# Side-chain replacements in a minibinder against a Pseudomonas tail tube protein

## The starting design

The design is a 69-residue minibinder directed at a tail tube protein from Pseudomonas. Every structure and binding outcome described here comes from prediction, not from measurement.

Target sequence: MTGEQEILMNDSTPNFTPEDFKAARSSVKAGLNRAEIHYTLGDKPFDFITDGVSGGSSQTLIFEGTGVATAWRYPGGLKEGSNSFLFKQLLNAVFYASSFDTYTQVLEGRLDVGVKITQDADEETAEITGTITDAEFGKVTDEGDVPSTVTVNGTFTYFVSAPL

Starting binder sequence: YNSDGVEAEYDEDENELSLEIDGEPVEIESFESKTENGIDLFLLTIDGERYFLAIQPDGSVIFFRLLPQ

The binder lays strands 3 to 6 against a largely β-stranded surface of the target. Binder Glu32, Lys34, Leu41 and Leu43 gather around target Phe100, while binder Phe52, Phe64 and Leu66 meet target Tyr96. Nearby, binder Ile62 lies across target Ala71, Trp72, Arg73 and Asn92. Hydrogen bonds join binder Asp4, Glu36 and Gln56 to target Ser57, Val140 and Asn92, respectively.

Each mutant is made from, and compared with, the best design so far, called the reference. Replacements always refer to the binder.

## Pro68→Thr

Predicted binding is unchanged by Pro68→Thr. In the binder's C-terminal loop, the proline only grazes target Gly65, and the threonine finds no steady partner. Binder Ile39 also loses contact with target Thr104, at no evident cost. The starting design remains the reference.

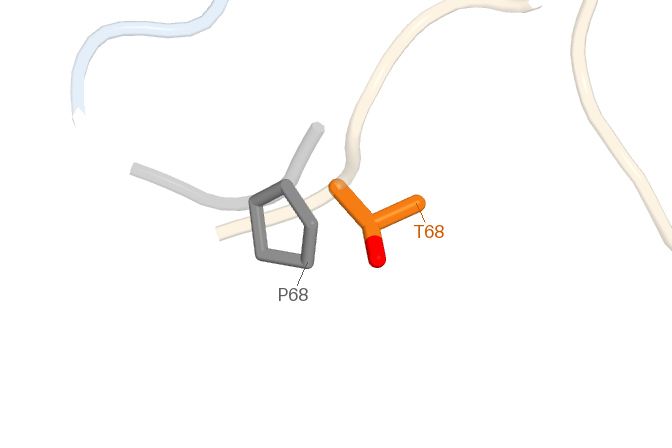
Pro68→Thr, with no target residue near enough to draw; in the close-ups, old side chains are gray, new ones orange and target residues blue. Throughout, dashed lines are the polar contacts of just the one model drawn; some don't hold up in repeat predictions, and the text doesn't count them.

## Glu36→Ser

Glu36→Ser is predicted to be harmful. On strand 3, the glutamate rests against target Val140 and hydrogen-bonds to its backbone. Serine may be too short to span that gap, but the mutant has no reliably modelled position on the target in which to check this. Glu36 stays.

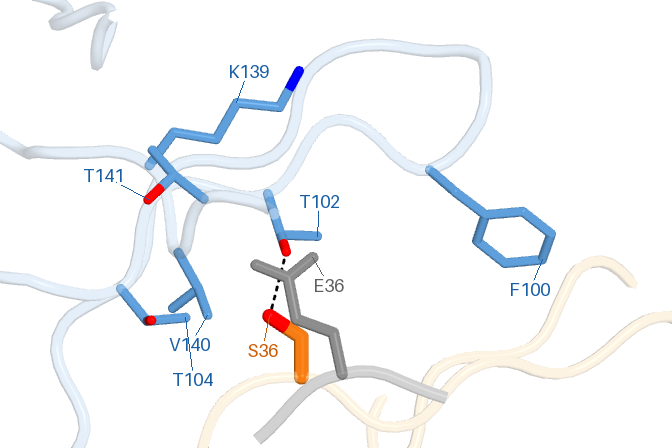
Glu36→Ser, shown with target Thr102, Thr104, Lys139, Val140 and Thr141.

## Gln56→Tyr

With Gln56→Tyr, predicted binding is greatly improved. The glutamine on strand 5 touches and hydrogen-bonds to target Asn92. Tyrosine keeps the packing and bonds to that residue's backbone, and its flat, rigid ring probably offers a better surface than a flexible amide side chain.

Binder Lys34 also gains a hydrogen bond to the backbone of target Phe100, and binder Phe52 now reaches the same residue. Binder Glu36 lets go of target Val140, so that contact is dispensable in this setting. The mutant becomes the reference.

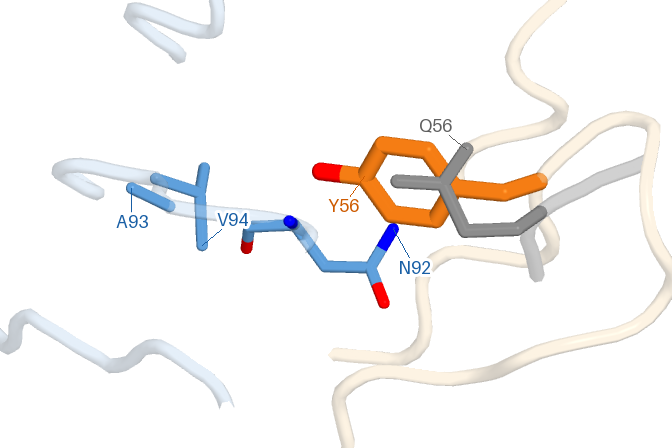
Gln56→Tyr beside target Asn92, Ala93 and Val94.

## Asn2→Gln

The Asn2→Gln mutant is expected to be a weaker binder. The asparagine, in the N-terminal loop, brushes target Ser54 and Thr60, whereas the longer glutamine makes no lasting contact. Such faint contacts do little to explain the loss. Asn2 is retained.

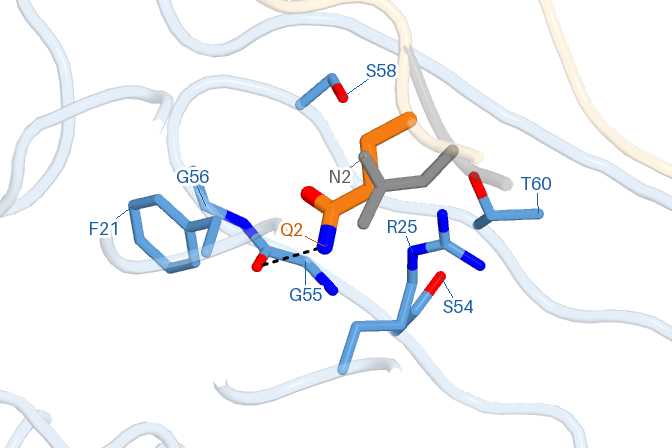
Asn2→Gln, with target Arg25, Ser54, Ser58 and Thr60.

## Glu32→Tyr/Ser33→Trp/Leu43→Ile/Arg65→Tyr

Together, Glu32→Tyr/Ser33→Trp/Leu43→Ile/Arg65→Tyr reduce predicted binding. Positions 32 and 43 still lie against target Phe100, and position 33 still only skims it. Tyr65 on strand 6, however, settles on target Pro18 and Phe21, where the arginine had just grazed target Ile62.

The binder shifts, picking up further contacts with target Phe16 and Pro18, while binder Asn37 leaves target Val140. The added hydrophobic contacts may favor a poorer placement, though no single replacement can be blamed. None is kept.

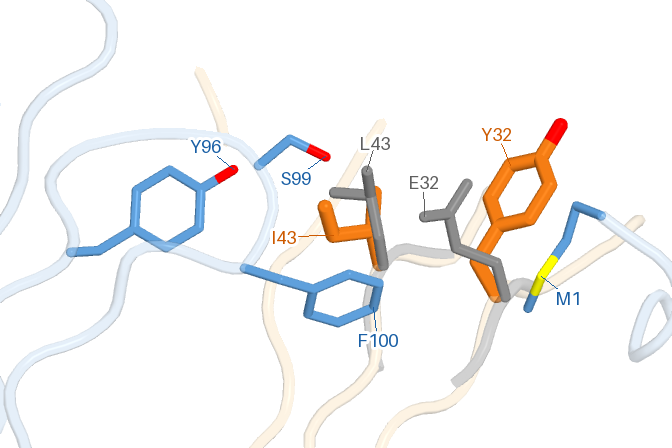
Leu43→Ile and Glu32→Tyr near target Tyr96, Ser99 and Phe100, with the old binder laid onto the new pose.

## Leu41→Gln

Leu41→Gln is predicted to be helpful. The leucine on strand 4 packs against target Phe100 and Thr102 but cannot bond to the threonine's hydroxyl group. Glutamine keeps the contact with the aromatic ring and adds a hydrogen bond to Thr102. Binder Lys34 now bonds to that threonine too, while binder Ile39 parts from target Thr104.

The likely lesson is that a mixed aromatic and polar patch suits a side chain with a nonpolar stem and a polar tip. This mutant is the new reference.

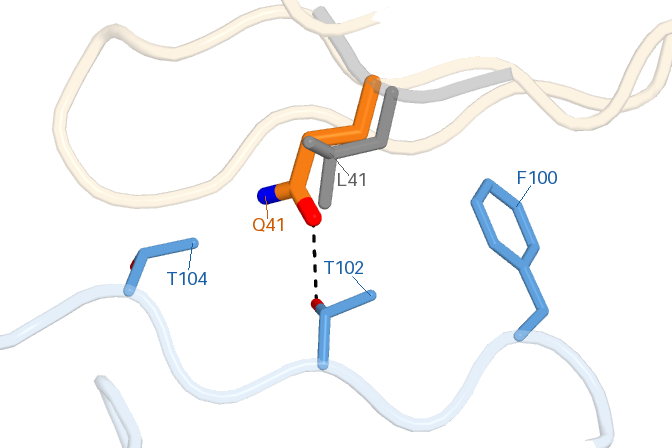
Leu41→Gln facing target Phe100, Thr102 and Thr104.

## Val61→Asp

Predicted binding is sharply reduced by Val61→Asp. The valine on strand 6 makes a backbone hydrogen bond to target Arg73, and the mutant yields no trustworthy model of the complex. Aspartate has the same backbone groups, but it is charged and much less inclined to form a β-strand. It may therefore unsettle the strand that presents this bond. Val61 stays.

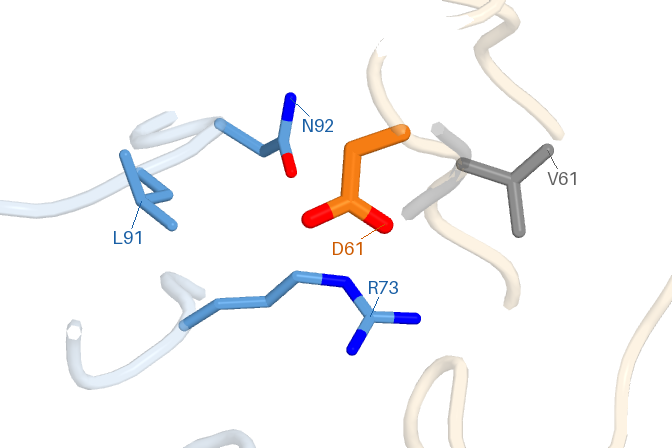
Val61→Asp near target Arg73, Leu91 and Asn92, with the mutant laid onto the earlier design's pose.

## Tyr56→Trp

Tyr56→Trp is predicted to be harmless, though it brings no gain. Tryptophan still lies on target Asn92 but lacks the tyrosine's bond to its backbone. Binder Lys34 loses its bond to target Thr102, while binder Ile39 and Leu43 gain packing on target Thr104 and Tyr96, respectively.

Since the two rings serve about equally, aromatic packing may matter more at position 56 than the particular hydrogen bond. The reference keeps tyrosine.

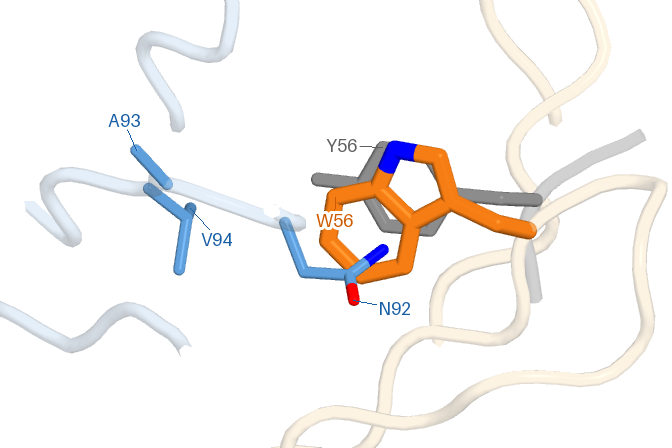
Tyr56→Trp against target Asn92, Ala93 and Val94.

## Asn2→Ser/Asp4→Ser/Glu32→Thr/Pro68→Arg

The Asn2→Ser/Asp4→Ser/Glu32→Thr/Pro68→Arg mutant is predicted to bind far more weakly. Asp4 hydrogen-bonds to both the side chain and the backbone of target Ser57, but the serines at positions 2 and 4 hardly reach that residue. The shorter Thr32 retains only a glancing contact with target Phe100, and binder Lys34 loses its bond to target Thr102.

Arg68 gains packing on target Gly67, evidently too little to compensate. The damage cannot be assigned to any one replacement, and all are discarded.

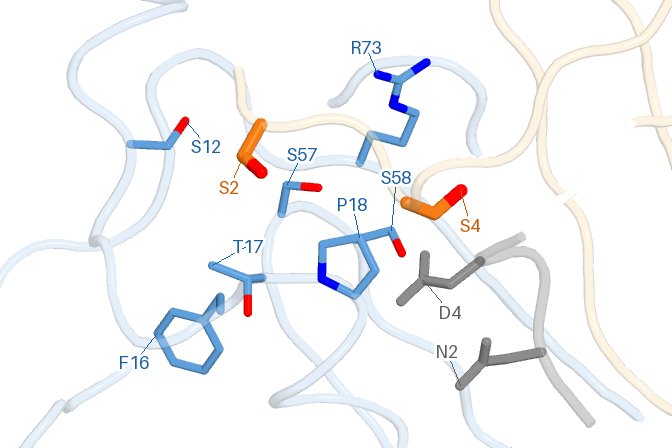
Asp4→Ser and Asn2→Ser, with target Phe16, Ser57, Ser58 and Arg73.

## Lys34→Ile

Lys34→Ile is inferior by the score. The lysine on strand 3 lays its hydrocarbon stem on target Phe100 and hydrogen-bonds to that residue's backbone and to target Thr102. Isoleucine preserves only the packing, and binder Phe52 also loses touch with Phe100.

Binder Ile39 and Leu43 gain contacts, but these apparently do not make up for the missing polar tip. Lys34 is retained.

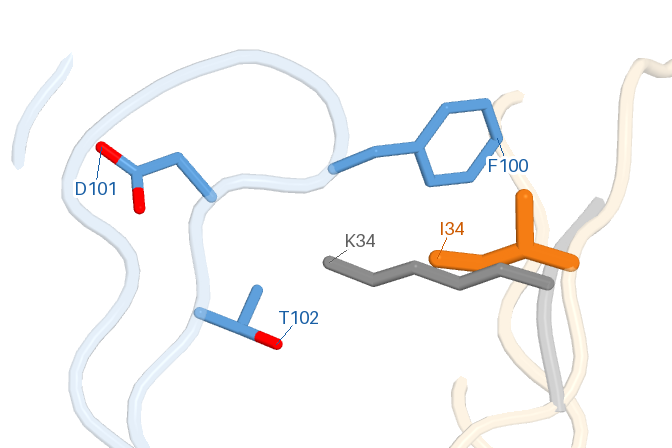
Lys34→Ile beside target Phe100, Asp101 and Thr102.

## Phe52→Ser

Phe52→Ser is predicted to be very harmful. From strand 5, the phenylalanine spans target Val94, Tyr96, Phe100 and Thr102, linking the two aromatic residues of the site. With serine, the binder can no longer be placed with confidence. A small polar side chain would presumably leave a cavity in the middle of the interface. Phe52 stays.

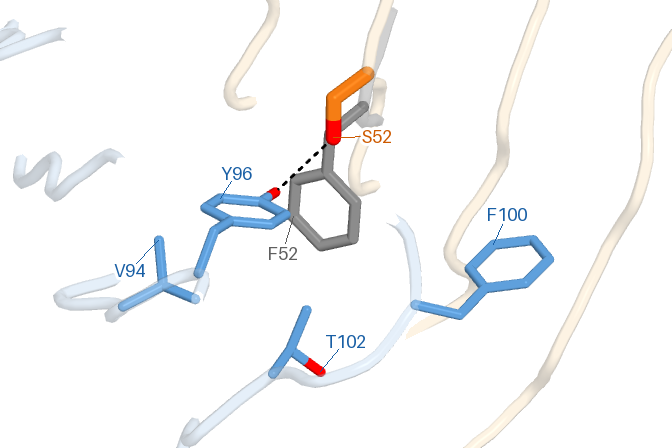
Phe52→Ser among target Val94, Tyr96, Phe100 and Thr102.

## Leu66→Tyr

The Leu66→Tyr mutant is expected to be a much weaker binder. The leucine, in the loop after strand 6, rests on target Tyr96. Tyrosine keeps that contact and adds target Gly67, while binder Glu36 bonds to target Thr102 and binder Ile39 regains target Thr104.

These gains do not explain the outcome. The larger ring may simply fit this spot less comfortably than a compact aliphatic group. The replacement is dropped.

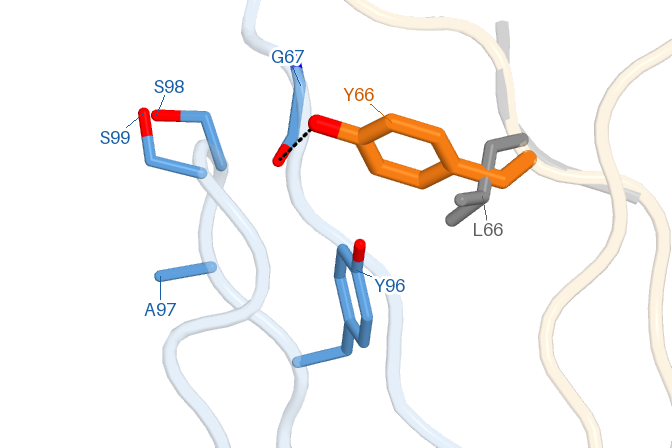
Leu66→Tyr, with target Gly67, Tyr96, Ala97 and Ser98.

## Gln41→Phe

Gln41→Phe lowers predicted binding. The ring covers target Phe100, Thr102 and Thr104, but gives up the glutamine's hydrogen bond to Thr102. Binder Leu43 gains contact with target Tyr96 as binder Phe52 loses target Phe100. As with the original leucine, nonpolar packing alone seems to serve this position less well. Gln41 is kept.

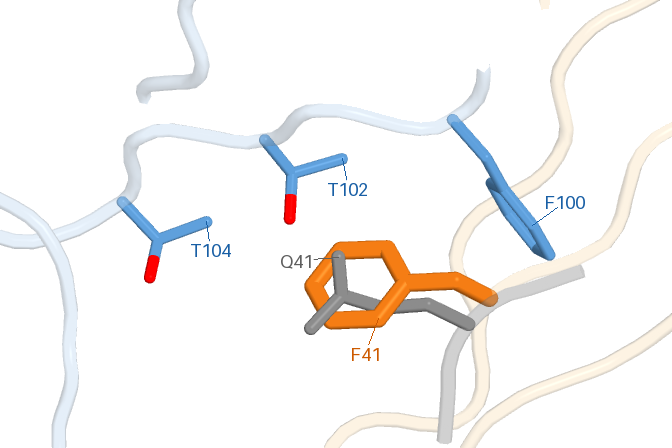
Gln41→Phe against target Phe100, Thr102 and Thr104.

## Gln41→Arg

With Gln41→Arg, predicted binding is severely reduced. No dependable pose emerges to compare with the glutamine's contacts on target Phe100 and Thr102. Arginine can donate hydrogen bonds, but it is longer and brings a positive charge near binder Lys34. Taken together, the variants at position 41 suggest a preference for a neutral polar group of moderate size. Glutamine again stays.

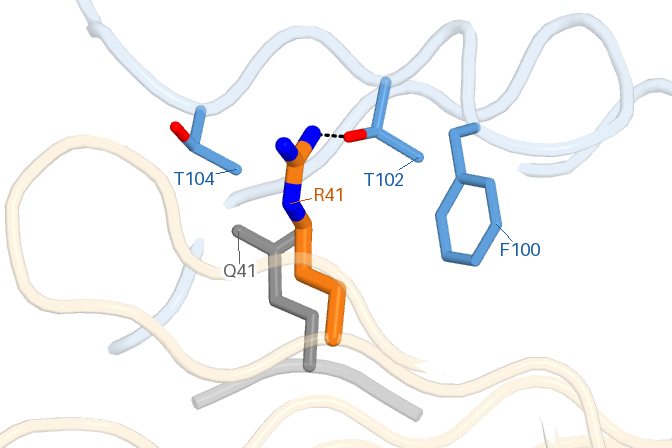
Gln41→Arg, shown with target Phe100, Thr102 and Thr104.

## Asp4→Ser/Leu43→Ile/Ser60→Lys/Val61→Leu

The combination Asp4→Ser/Leu43→Ile/Ser60→Lys/Val61→Leu is far inferior by the score. Every altered position touches the target in the reference: Asp4 bonds to target Ser57, Leu43 lies on target Phe100, Ser60 bonds to target Asn92, and the backbone of Val61 bonds to target Arg73.

The mutant's placement is too uncertain to show which contacts fail. Asp4→Ser has now appeared in two strongly disfavored combinations, which casts suspicion on it without isolating its effect. The reference stands.

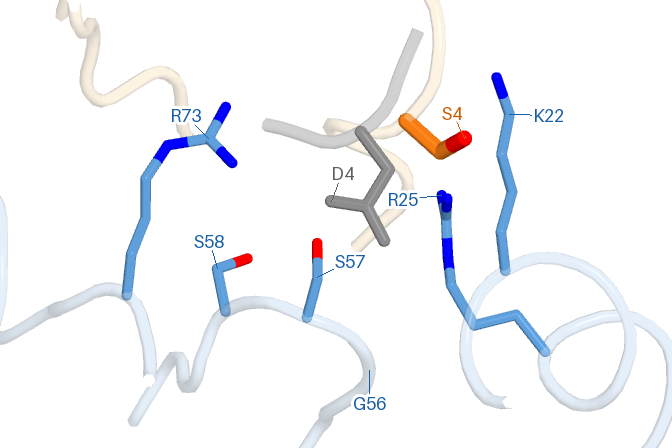
Asp4→Ser near target Arg25, Ser57 and Ser58, with the mutant laid onto the earlier design's pose.

## Tyr1→Gln/Ser30→Asp/Leu66→Ile/Gln69→Leu

The Tyr1→Gln/Ser30→Asp/Leu66→Ile/Gln69→Leu mutant is predicted to bind more tightly. At the N-terminus, light contacts with target Arg25, Ser54 and Thr60 give way to an equally light one with target Leu61. Position 30, on strand 3, has no steady partner before or after.

Ile66 preserves the aliphatic contact with target Tyr96, and Leu69 packs on target Thr66, which the glutamine only brushed. Firmer packing at the C-terminus is a plausible cause, but the credit belongs to the group. All four replacements pass into the new reference.

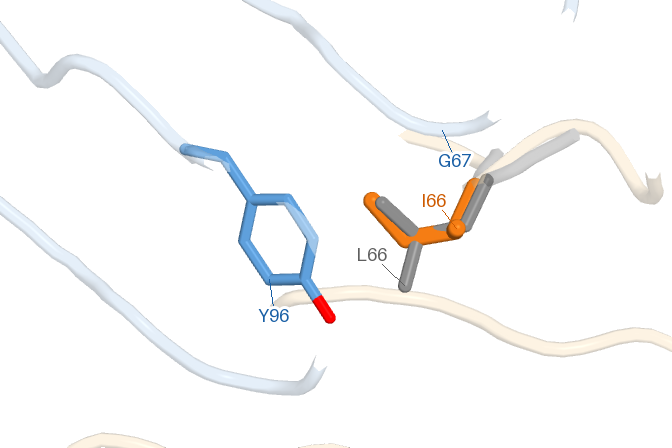
Leu66→Ile beside target Gly67 and Tyr96.

## Leu67→His

Leu67→His leaves predicted binding about the same. In the C-terminal loop, leucine lies on target Phe63. Histidine instead packs against and hydrogen-bonds to target Glu64, and forms a backbone-to-backbone bond with target Gly67.

The binder shifts, bringing its Phe64 onto target Ile62, but binder Ser3 and Asp4 lose their bonds to target Gln59 and Ser58, respectively. Gains at one end of the chain appear to offset losses at the other. Leu67 is retained.

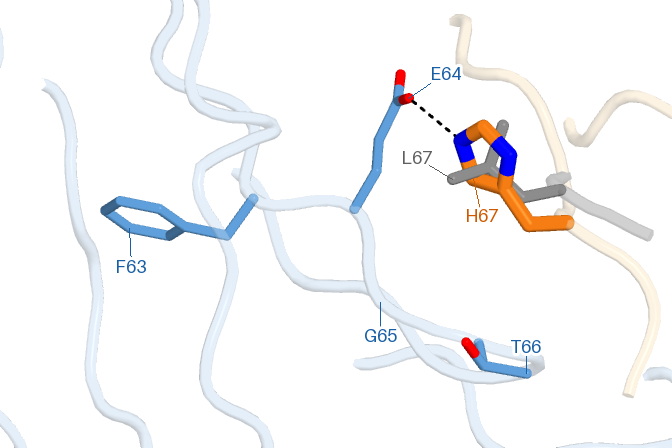
Leu67→His, with target Phe63, Glu64, Gly65 and Thr66.

## Ser33→Trp

By itself, Ser33→Trp is predicted to be harmless. Serine and tryptophan alike make only passing contact with target Phe100. Neighboring side chains alternate sides along a β-strand, so position 33 probably points away while positions 32 and 34 face the target. This replacement is thus an unlikely cause of the loss in the earlier combination containing it, although the background differs. The reference is unchanged.

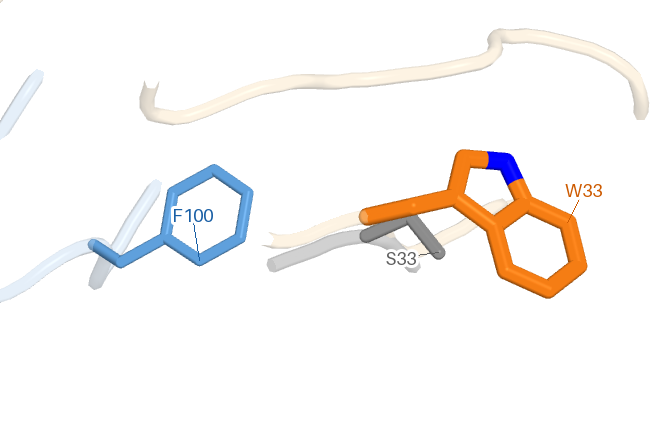
Ser33→Trp near target Phe100.

## The final design

The best design carries Tyr1→Gln/Ser30→Asp/Leu41→Gln/Gln56→Tyr/Leu66→Ile/Gln69→Leu. It is predicted to bind far more tightly than the starting design, and its interface is modelled with confidence.

Final binder sequence: QNSDGVEAEYDEDENELSLEIDGEPVEIEDFESKTENGIDQFLLTIDGERYFLAIYPDGSVIFFRILPL

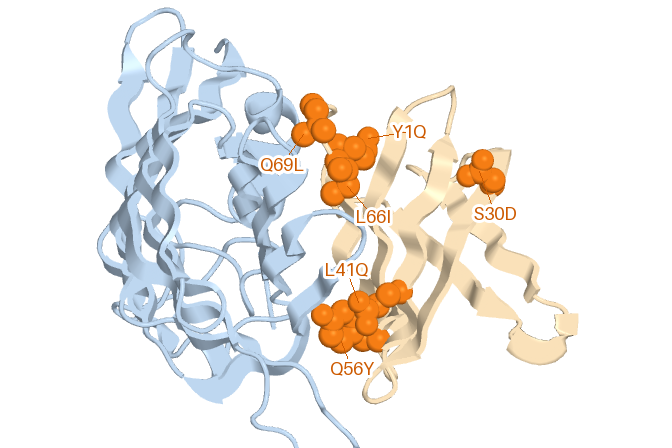
The whole final complex, with the target in pale blue, the binder in pale orange and side chains that differ from the start as orange spheres.

## What this target wants from a binder

The predictions favor a hydrophobic center over target Val94, Tyr96 and Phe100, with a large nonpolar side chain such as phenylalanine at binder position 52. Binder Ile62 and Phe64 extend this surface across target Ala69 to Arg73, although neither was varied. Position 66 appears to suit leucine or isoleucine against target Tyr96, and position 56 an aromatic ring against target Asn92.

Around target Phe100 and Thr102, the models prefer side chains that both pack and hydrogen-bond: lysine at binder position 34 and glutamine at 41. They also favor keeping the strand-forming binder Val61 and, less certainly, binder Asp4 near target Ser57 and Ser58.

The replacements to avoid, by these predictions, are serine at binder position 52 or 36, aspartate at 61, tyrosine at 66, glutamine at 2, arginine at 41, and purely nonpolar side chains at 34 or 41. Extra contacts are not enough for better predicted binding, and the favored side chains generally match both the size and the polarity of the patch they cover.